Researcher: A lone tryptophan, set in a helix, marks this site on zeta toxin from Actinomycetes. The target sequence is: MTAVLNTQTTAVRVKPRSLVVLAGIPGAGKTTLLTRLDADEPVTVLDSDQVRMWLEPRVRLPYKYWRVLVHLTHRLRVFWSALFCAGLLVVHEPSTRPGTRFMLVLAGLLSGRSRHFLWLDASAAQALDGQIARRRVVRTHAFERHVRRGTSMRAQFESGWVPFGFSGVTLLTRAGTSGGLRIMVS

The starting nanobody, numbered sequentially along its chain, is: QVQLVESGGALVQPGGSLRLSCAASGFTLSIPTMRWYRQAPGKEREWVAGINIPDGTTSYEDSVKGRFTISRDDARNTVYLQMNSLKPEDTAVYYCAASTLIRGITMKLLIYWGQGTQVTVSS

Predicted starting complex, target first:
């Protein structure tokens, strides 16, 4: 028995310079997957947590007072990167509201980038286990809201739905991405 | 300066074997993944094989499984591609690639490419 039998890598095909959205409920494994990302173009990965972590030692107020600044800055970074960064642009979103999806579609349209949606599916149990392993457990009612939204999103994707303004959707599983994610440009 | 230098490309007969080498130099960061790609004339570049340097996990494109083996020599910072049972369809320029993840305010995956080495399989 070899370790090779326990790892799988999912390959996704996108057009050059695509804007790729990686979404899923908290604890689904998105951050870990991004550390195992492989591609045949350079990749820029954007996440609002990057802005938050940069600002946190510089702002002496509770996060709730500057949360809007973080999200506005993140959106500006997405637009700027969509226009000027080479290669693929991957935007990490915990779950997608219609307004967030609209912003991403607009950024792609203005920059001439095709848009592809990746949903990392996880059961509520898998997601909770992931949060516990990272010692980052969200409040119970917030987690339940994420699970309900995620279940709705999965059902829609299984019915063939593609979010408006995206060229395609790929459902990813924890098992199918245990070895990582490969983005192939064609 | 990061450099990848491929070597070992040659003309071989169908059924023959060949070993490609990829020597890496100039890296100041860990290289988590090394890969081989190939590009035949008039075709898009395709992934052939890869090795995750930290744990040694290897992976292969379906058409080369069982014929090609990727391996490494950490002492020489070199990755090898052993190609057996070569077919005319394997004729291509073979490229070595390395990727590294840079963390900061923006996370970036950087890809470094070698110059390529020609492999020709013909009778």

How do they meet?

Modeller: The structures and effects on binding are all a prediction model's guesses, presumably reasonable but unmeasured. The binder's CDR3 runs along a target strand, with Met107 and Leu109 pairing backbone to backbone with target Val45 and Val43. Binder Ile105 rests on that tryptophan, Trp54, and CDR1 Arg35 forms a salt bridge with target Asp38.

Researcher: What does L29F/N52R/M107R/L110P do?

Modeller: It is predicted to diminish binding sharply, leaving no reliable pose. Of these binder residues, only Met107 has steady contacts beforehand, against target Leu34 and Val45. Arginine probably suits that nonpolar patch poorly, though proline could also distort the neighbouring backbone pairing.

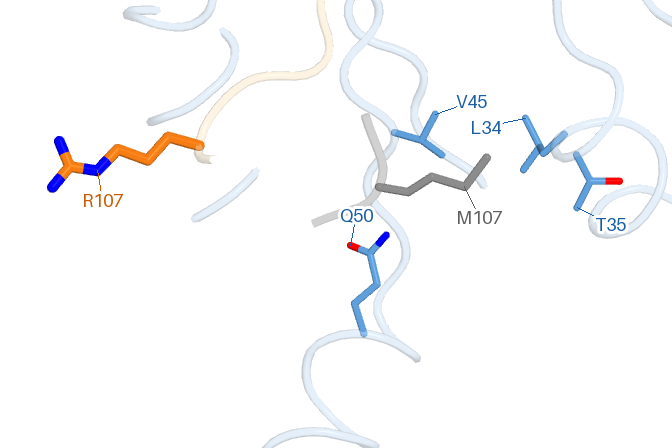
M107R laid onto the earlier pose, with the old side chain gray, the new one orange, and target Leu34, Thr35, Val45 and Gln50 blue. Each close-up shows one of several predicted models, with close polar atoms joined by dashes; some don't hold up in repeat predictions, and the text doesn't count them.

Researcher: And T57V/M107E?

Modeller: The modelled interaction gets much weaker, and the placement is uncertain. CDR2 Thr57 only grazes target Thr7, so the likelier cause is the cost of burying glutamate's charge where methionine lay.

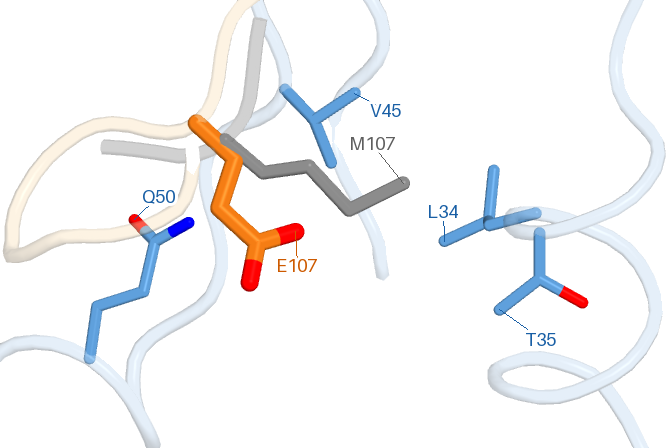
M107E beside target Leu34, Thr35, Val45 and Gln50.

Researcher: How about S59E/I105N?

Modeller: Predicted binding diminishes greatly, with no dependable complex. CDR2 Ser59 has no steady partner, whereas binder Ile105 meets target Trp54 and hydrogen-bonds through its backbone to target Arg77. Polar asparagine is probably a poor match for the tryptophan ring.

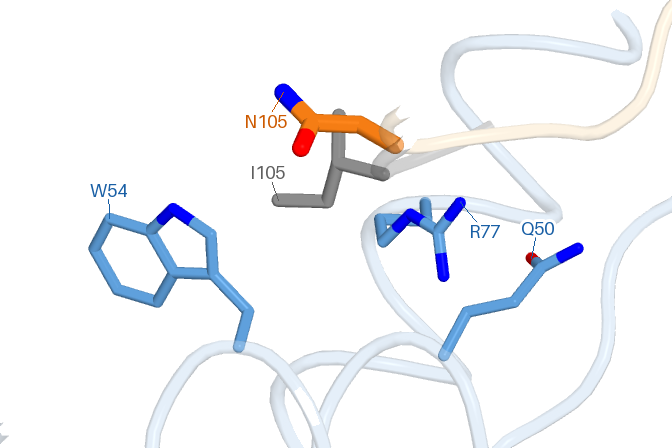
I105N near target Gln50, Trp54 and Arg77.

Researcher: What comes of T33S/T58I?

Modeller: This design is predicted to boost binding and becomes the running best. CDR1 Thr33 and CDR2 Thr58 merely brush target Asp38 and Val4, and neither replacement keeps a steady contact. The contacts don't explain the gain.

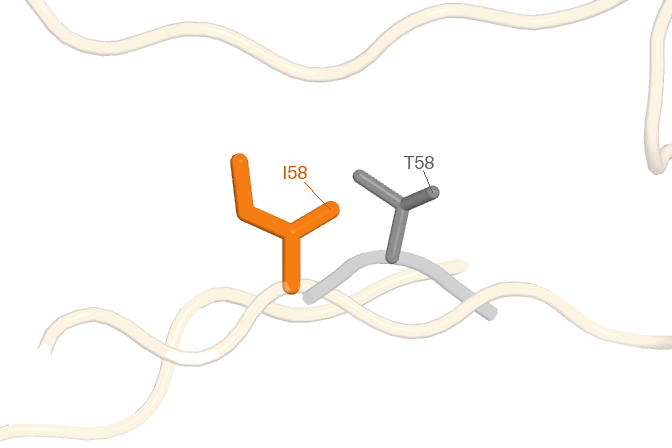
T58I, with no target residue close enough to draw.

Researcher: Building on that, R35W/L101V/R103Y/L109F?

Modeller: The modelled interaction becomes far weaker, without a convincing pose. Tryptophan cannot keep binder Arg35's salt bridge. In CDR3, valine shortens the side chain lying on target Thr35, while phenylalanine may crowd target Leu37, Asp38 and Val43. Any of these could contribute.

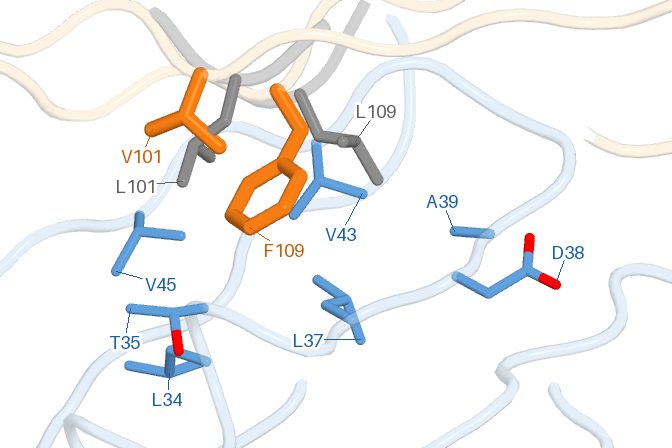
L109F and L101V among target residues including Thr35, Leu37, Asp38 and Val43.

Researcher: What about D55Q/M107Y/L109M/I111W?

Modeller: Binding is predicted to diminish steeply, and the binder cannot be placed reliably. Glutamine removes the charge pairing CDR2 Asp55 with target Arg36. The other substitutions reshape CDR3's packing along the target strand, including at Ala39, so the blame cannot be assigned.

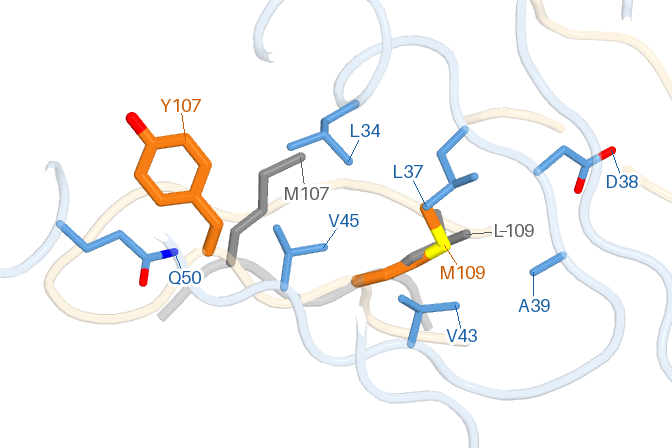
L109M and M107Y facing target Leu34, Leu37, Val43 and Val45.

Researcher: How does D55W/L101Y fare?

Modeller: The modelled interaction gets weaker. Binder Tyr101 keeps the packing on target Thr35 and adds hydrogen bonds to the target backbone at Leu34 and Leu37. However, binder Trp55 trades the salt bridge with target Arg36 for packing, and framework Tyr37 and Glu44 lose contacts with target Asp38, Met184 and Arg13. Those losses may outweigh the new bonds.

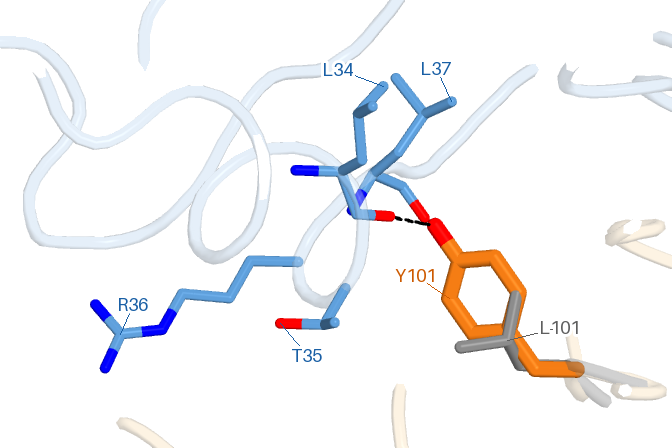
L101Y beside target Leu34, Thr35, Arg36 and Leu37.

Researcher: And R103H/L109V?

Modeller: It is predicted to diminish binding greatly. Binder Val109 retains backbone pairing and packing with target Val43 but loses target Leu37 and Asp38, suggesting that valine is too short. Framework contacts with target Arg13 and Met184 also disappear. Binder Arg103 had only a glancing contact with target Thr35, making its substitution the less likely cause.

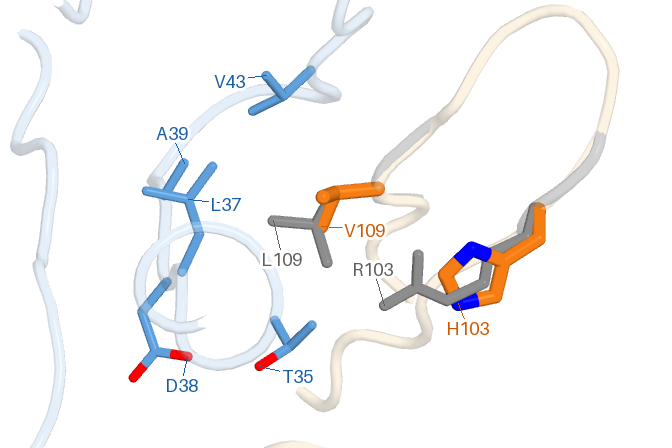
L109V and R103H with target Thr35, Leu37, Asp38 and Val43.

Researcher: What happens with R35M/N52F/D55E/T57I?

Modeller: Predicted binding diminishes. Binder Met35 still lies against target Asp38 but has no charge, and binder Glu55, though still acidic, hardly reaches target Arg36. The new phenylalanine and isoleucine touch only lightly, and binder Ile111 leaves target Ala39. The lost salt bridges are a plausible explanation.

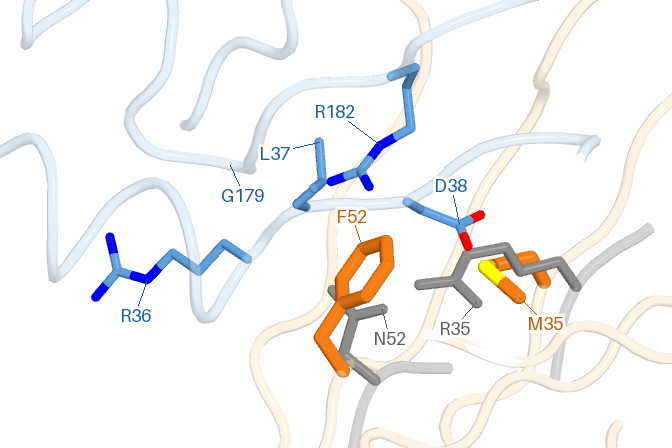
N52F and R35M near target Arg36, Asp38, Gly179 and Arg182.

Researcher: What of N52R/T106P?

Modeller: Predicted binding is essentially unchanged, so neither substitution is kept. CDR2 Arg52 hydrogen-bonds to the target backbone at Arg36 and Gly179, but sits near Arg36's like charge. Binder Pro106 packs against target Thr44 and Leu46, giving up threonine's hydrogen bond to target Arg77. Framework contacts shift too, and gains seem to cancel losses.

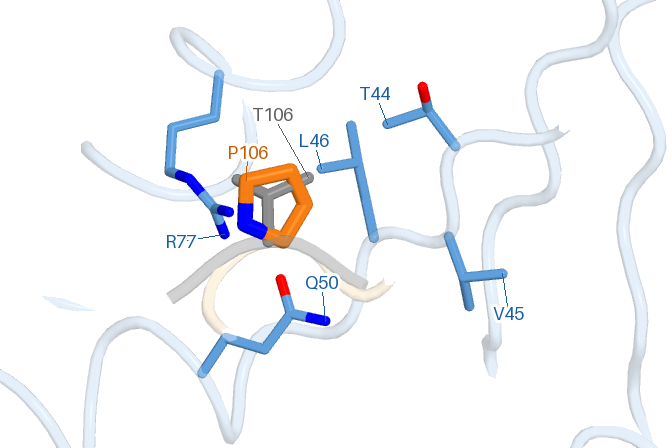
T106P beside target Thr44, Leu46 and Arg77.

Researcher: And T106P/M107W?

Modeller: The modelled interaction gets stronger, making this the running best. Proline makes the same exchange, and binder Ile105 loses its backbone bond to target Arg77. Binder Trp107 preserves methionine's contacts and extends to target Thr35, while binder Arg103 and Lys108 settle against target Thr35 and Thr44. The broad ring plausibly covers this patch better, though its effect isn't isolated.

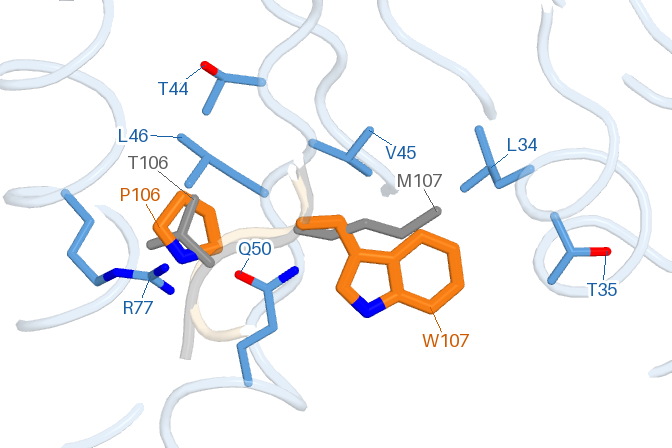
M107W and T106P with target Leu34, Thr35, Thr44, Val45 and Leu46.

Researcher: From there, what does S30G/N52R/T57Y/I105L do?

Modeller: It is predicted to boost binding, and the whole set joins the running best. In CDR2, Tyr57 lies against target Thr7 and Gly179, where threonine scarcely reached. Binder Arg52 bonds to that glycine's backbone and leans on target Arg36 despite their like charges. Binder Leu105 keeps target Trp54 and adds Gln50, while CDR1 Gly30 has no steady partner. Binder Arg35 also gains a hydrogen bond to target Ala39's backbone. The benefit may be shared.

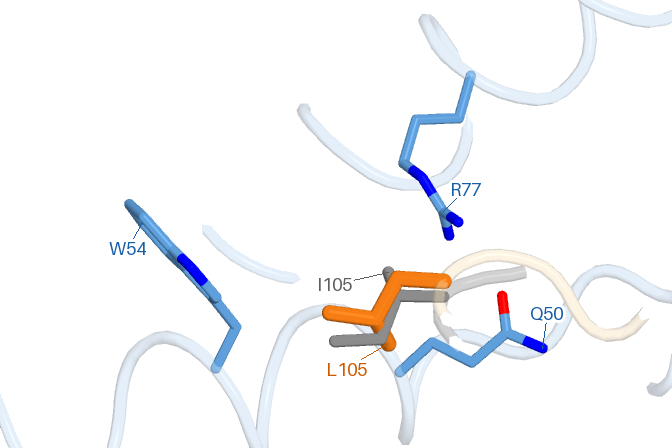
I105L near target Gln50, Trp54 and Arg77.

Researcher: How about L101Y/L105I?

Modeller: The modelled interaction is much weaker, with no trustworthy pose. These substitutions replace the leucines lying on target Thr35 and on target Gln50 and Trp54. Earlier running bests tolerate isoleucine, and L101Y appears in another losing design, so suspicion falls on the bulky tyrosine, without proof.

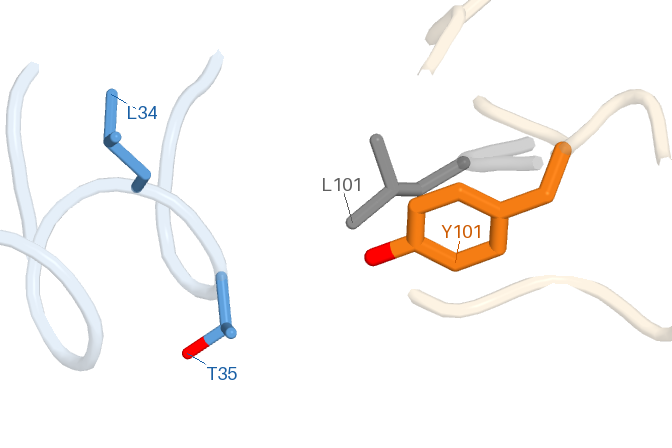
L101Y beside target Leu34 and Thr35.

Researcher: What does P106T/K108Y give?

Modeller: Predicted binding holds about level, and the running best stands. Binder Thr106 and the Leu105 backbone hydrogen-bond to target Arg77, while proline's packing and the contact with target Gln50 go. Binder Tyr108 rests on target Thr44 without lysine's hydrogen bond. These look like comparable ways of holding the strand.

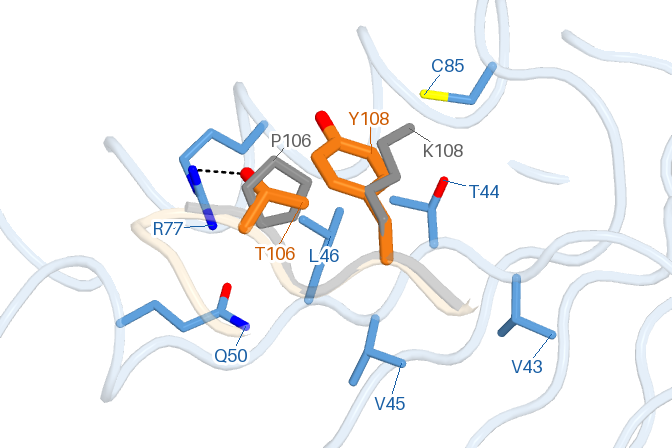
P106T and K108Y near target Thr44, Leu46, Arg77 and Cys85.

Researcher: And Y57V/W107M?

Modeller: This design is predicted to diminish binding and is not kept. Binder Val57 loses target Thr7 and Gly179. Binder Met107 keeps target Leu34 and Val45 but misses Thr31 and Thr35, which tryptophan covers in the running best. Binder Lys108 also stops packing against target Thr44. The smaller side chains probably bury less surface.

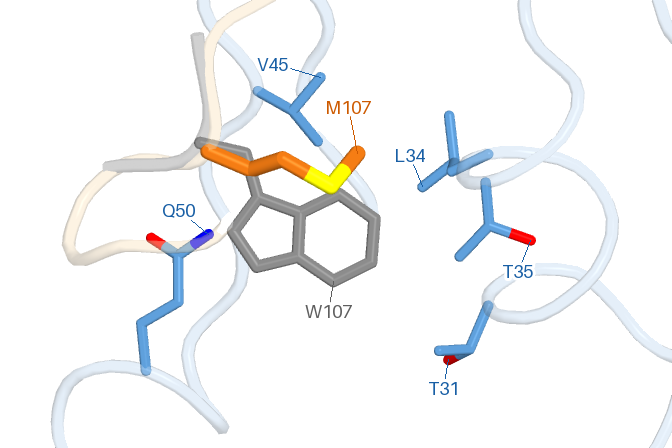
W107M with target Thr31, Leu34, Thr35 and Val45.

Researcher: Which design is best overall?

Modeller: The one carrying S30G/T33S/N52R/T57Y/T58I/I105L/T106P/M107W. Its modelled interaction is far stronger than the starting design's, with a confidently predicted interface. Its sequence is: QVQLVESGGALVQPGGSLRLSCAASGFTLGIPSMRWYRQAPGKEREWVAGIRIPDGYISYEDSVKGRFTISRDDARNTVYLQMNSLKPEDTAVYYCAASTLIRGLPWKLLIYWGQGTQVTVSS

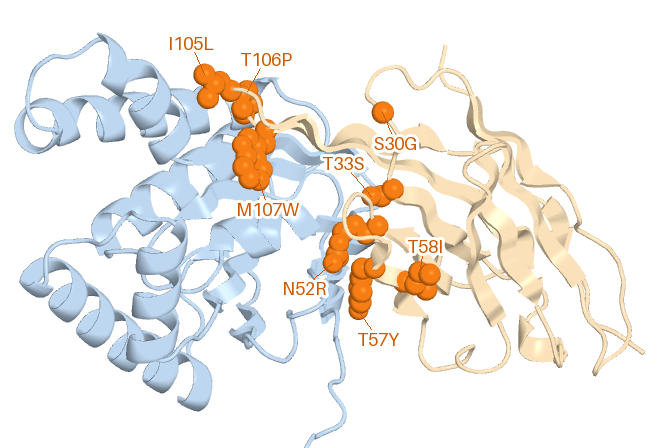
The whole final complex, target pale blue and binder pale orange, with side chains that differ from the start as orange spheres.

Researcher: So what does this target want from a binder?

Modeller: The predictions favor a CDR3 whose backbone pairs with target Val43 and Val45, supported by nonpolar side chains. On the binder, that means tryptophan at 107 over target Leu34 and Thr35, and leucines at 109, 105 and 101 against target Leu37, Trp54 and Thr35 respectively. Binder positions 106 and 108 seem more forgiving.

Around that core, they favor binder Arg35 opposite target Asp38, binder Arg52 and Tyr57 near target Gly179, and framework contacts with target Arg13 and Met184. They disfavor designs with a charge at binder position 107, asparagine at 105, valine at 109 or tyrosine at 101, and those replacing binder Arg35 or Asp55. Because every design combines substitutions, each single-position preference remains an inference.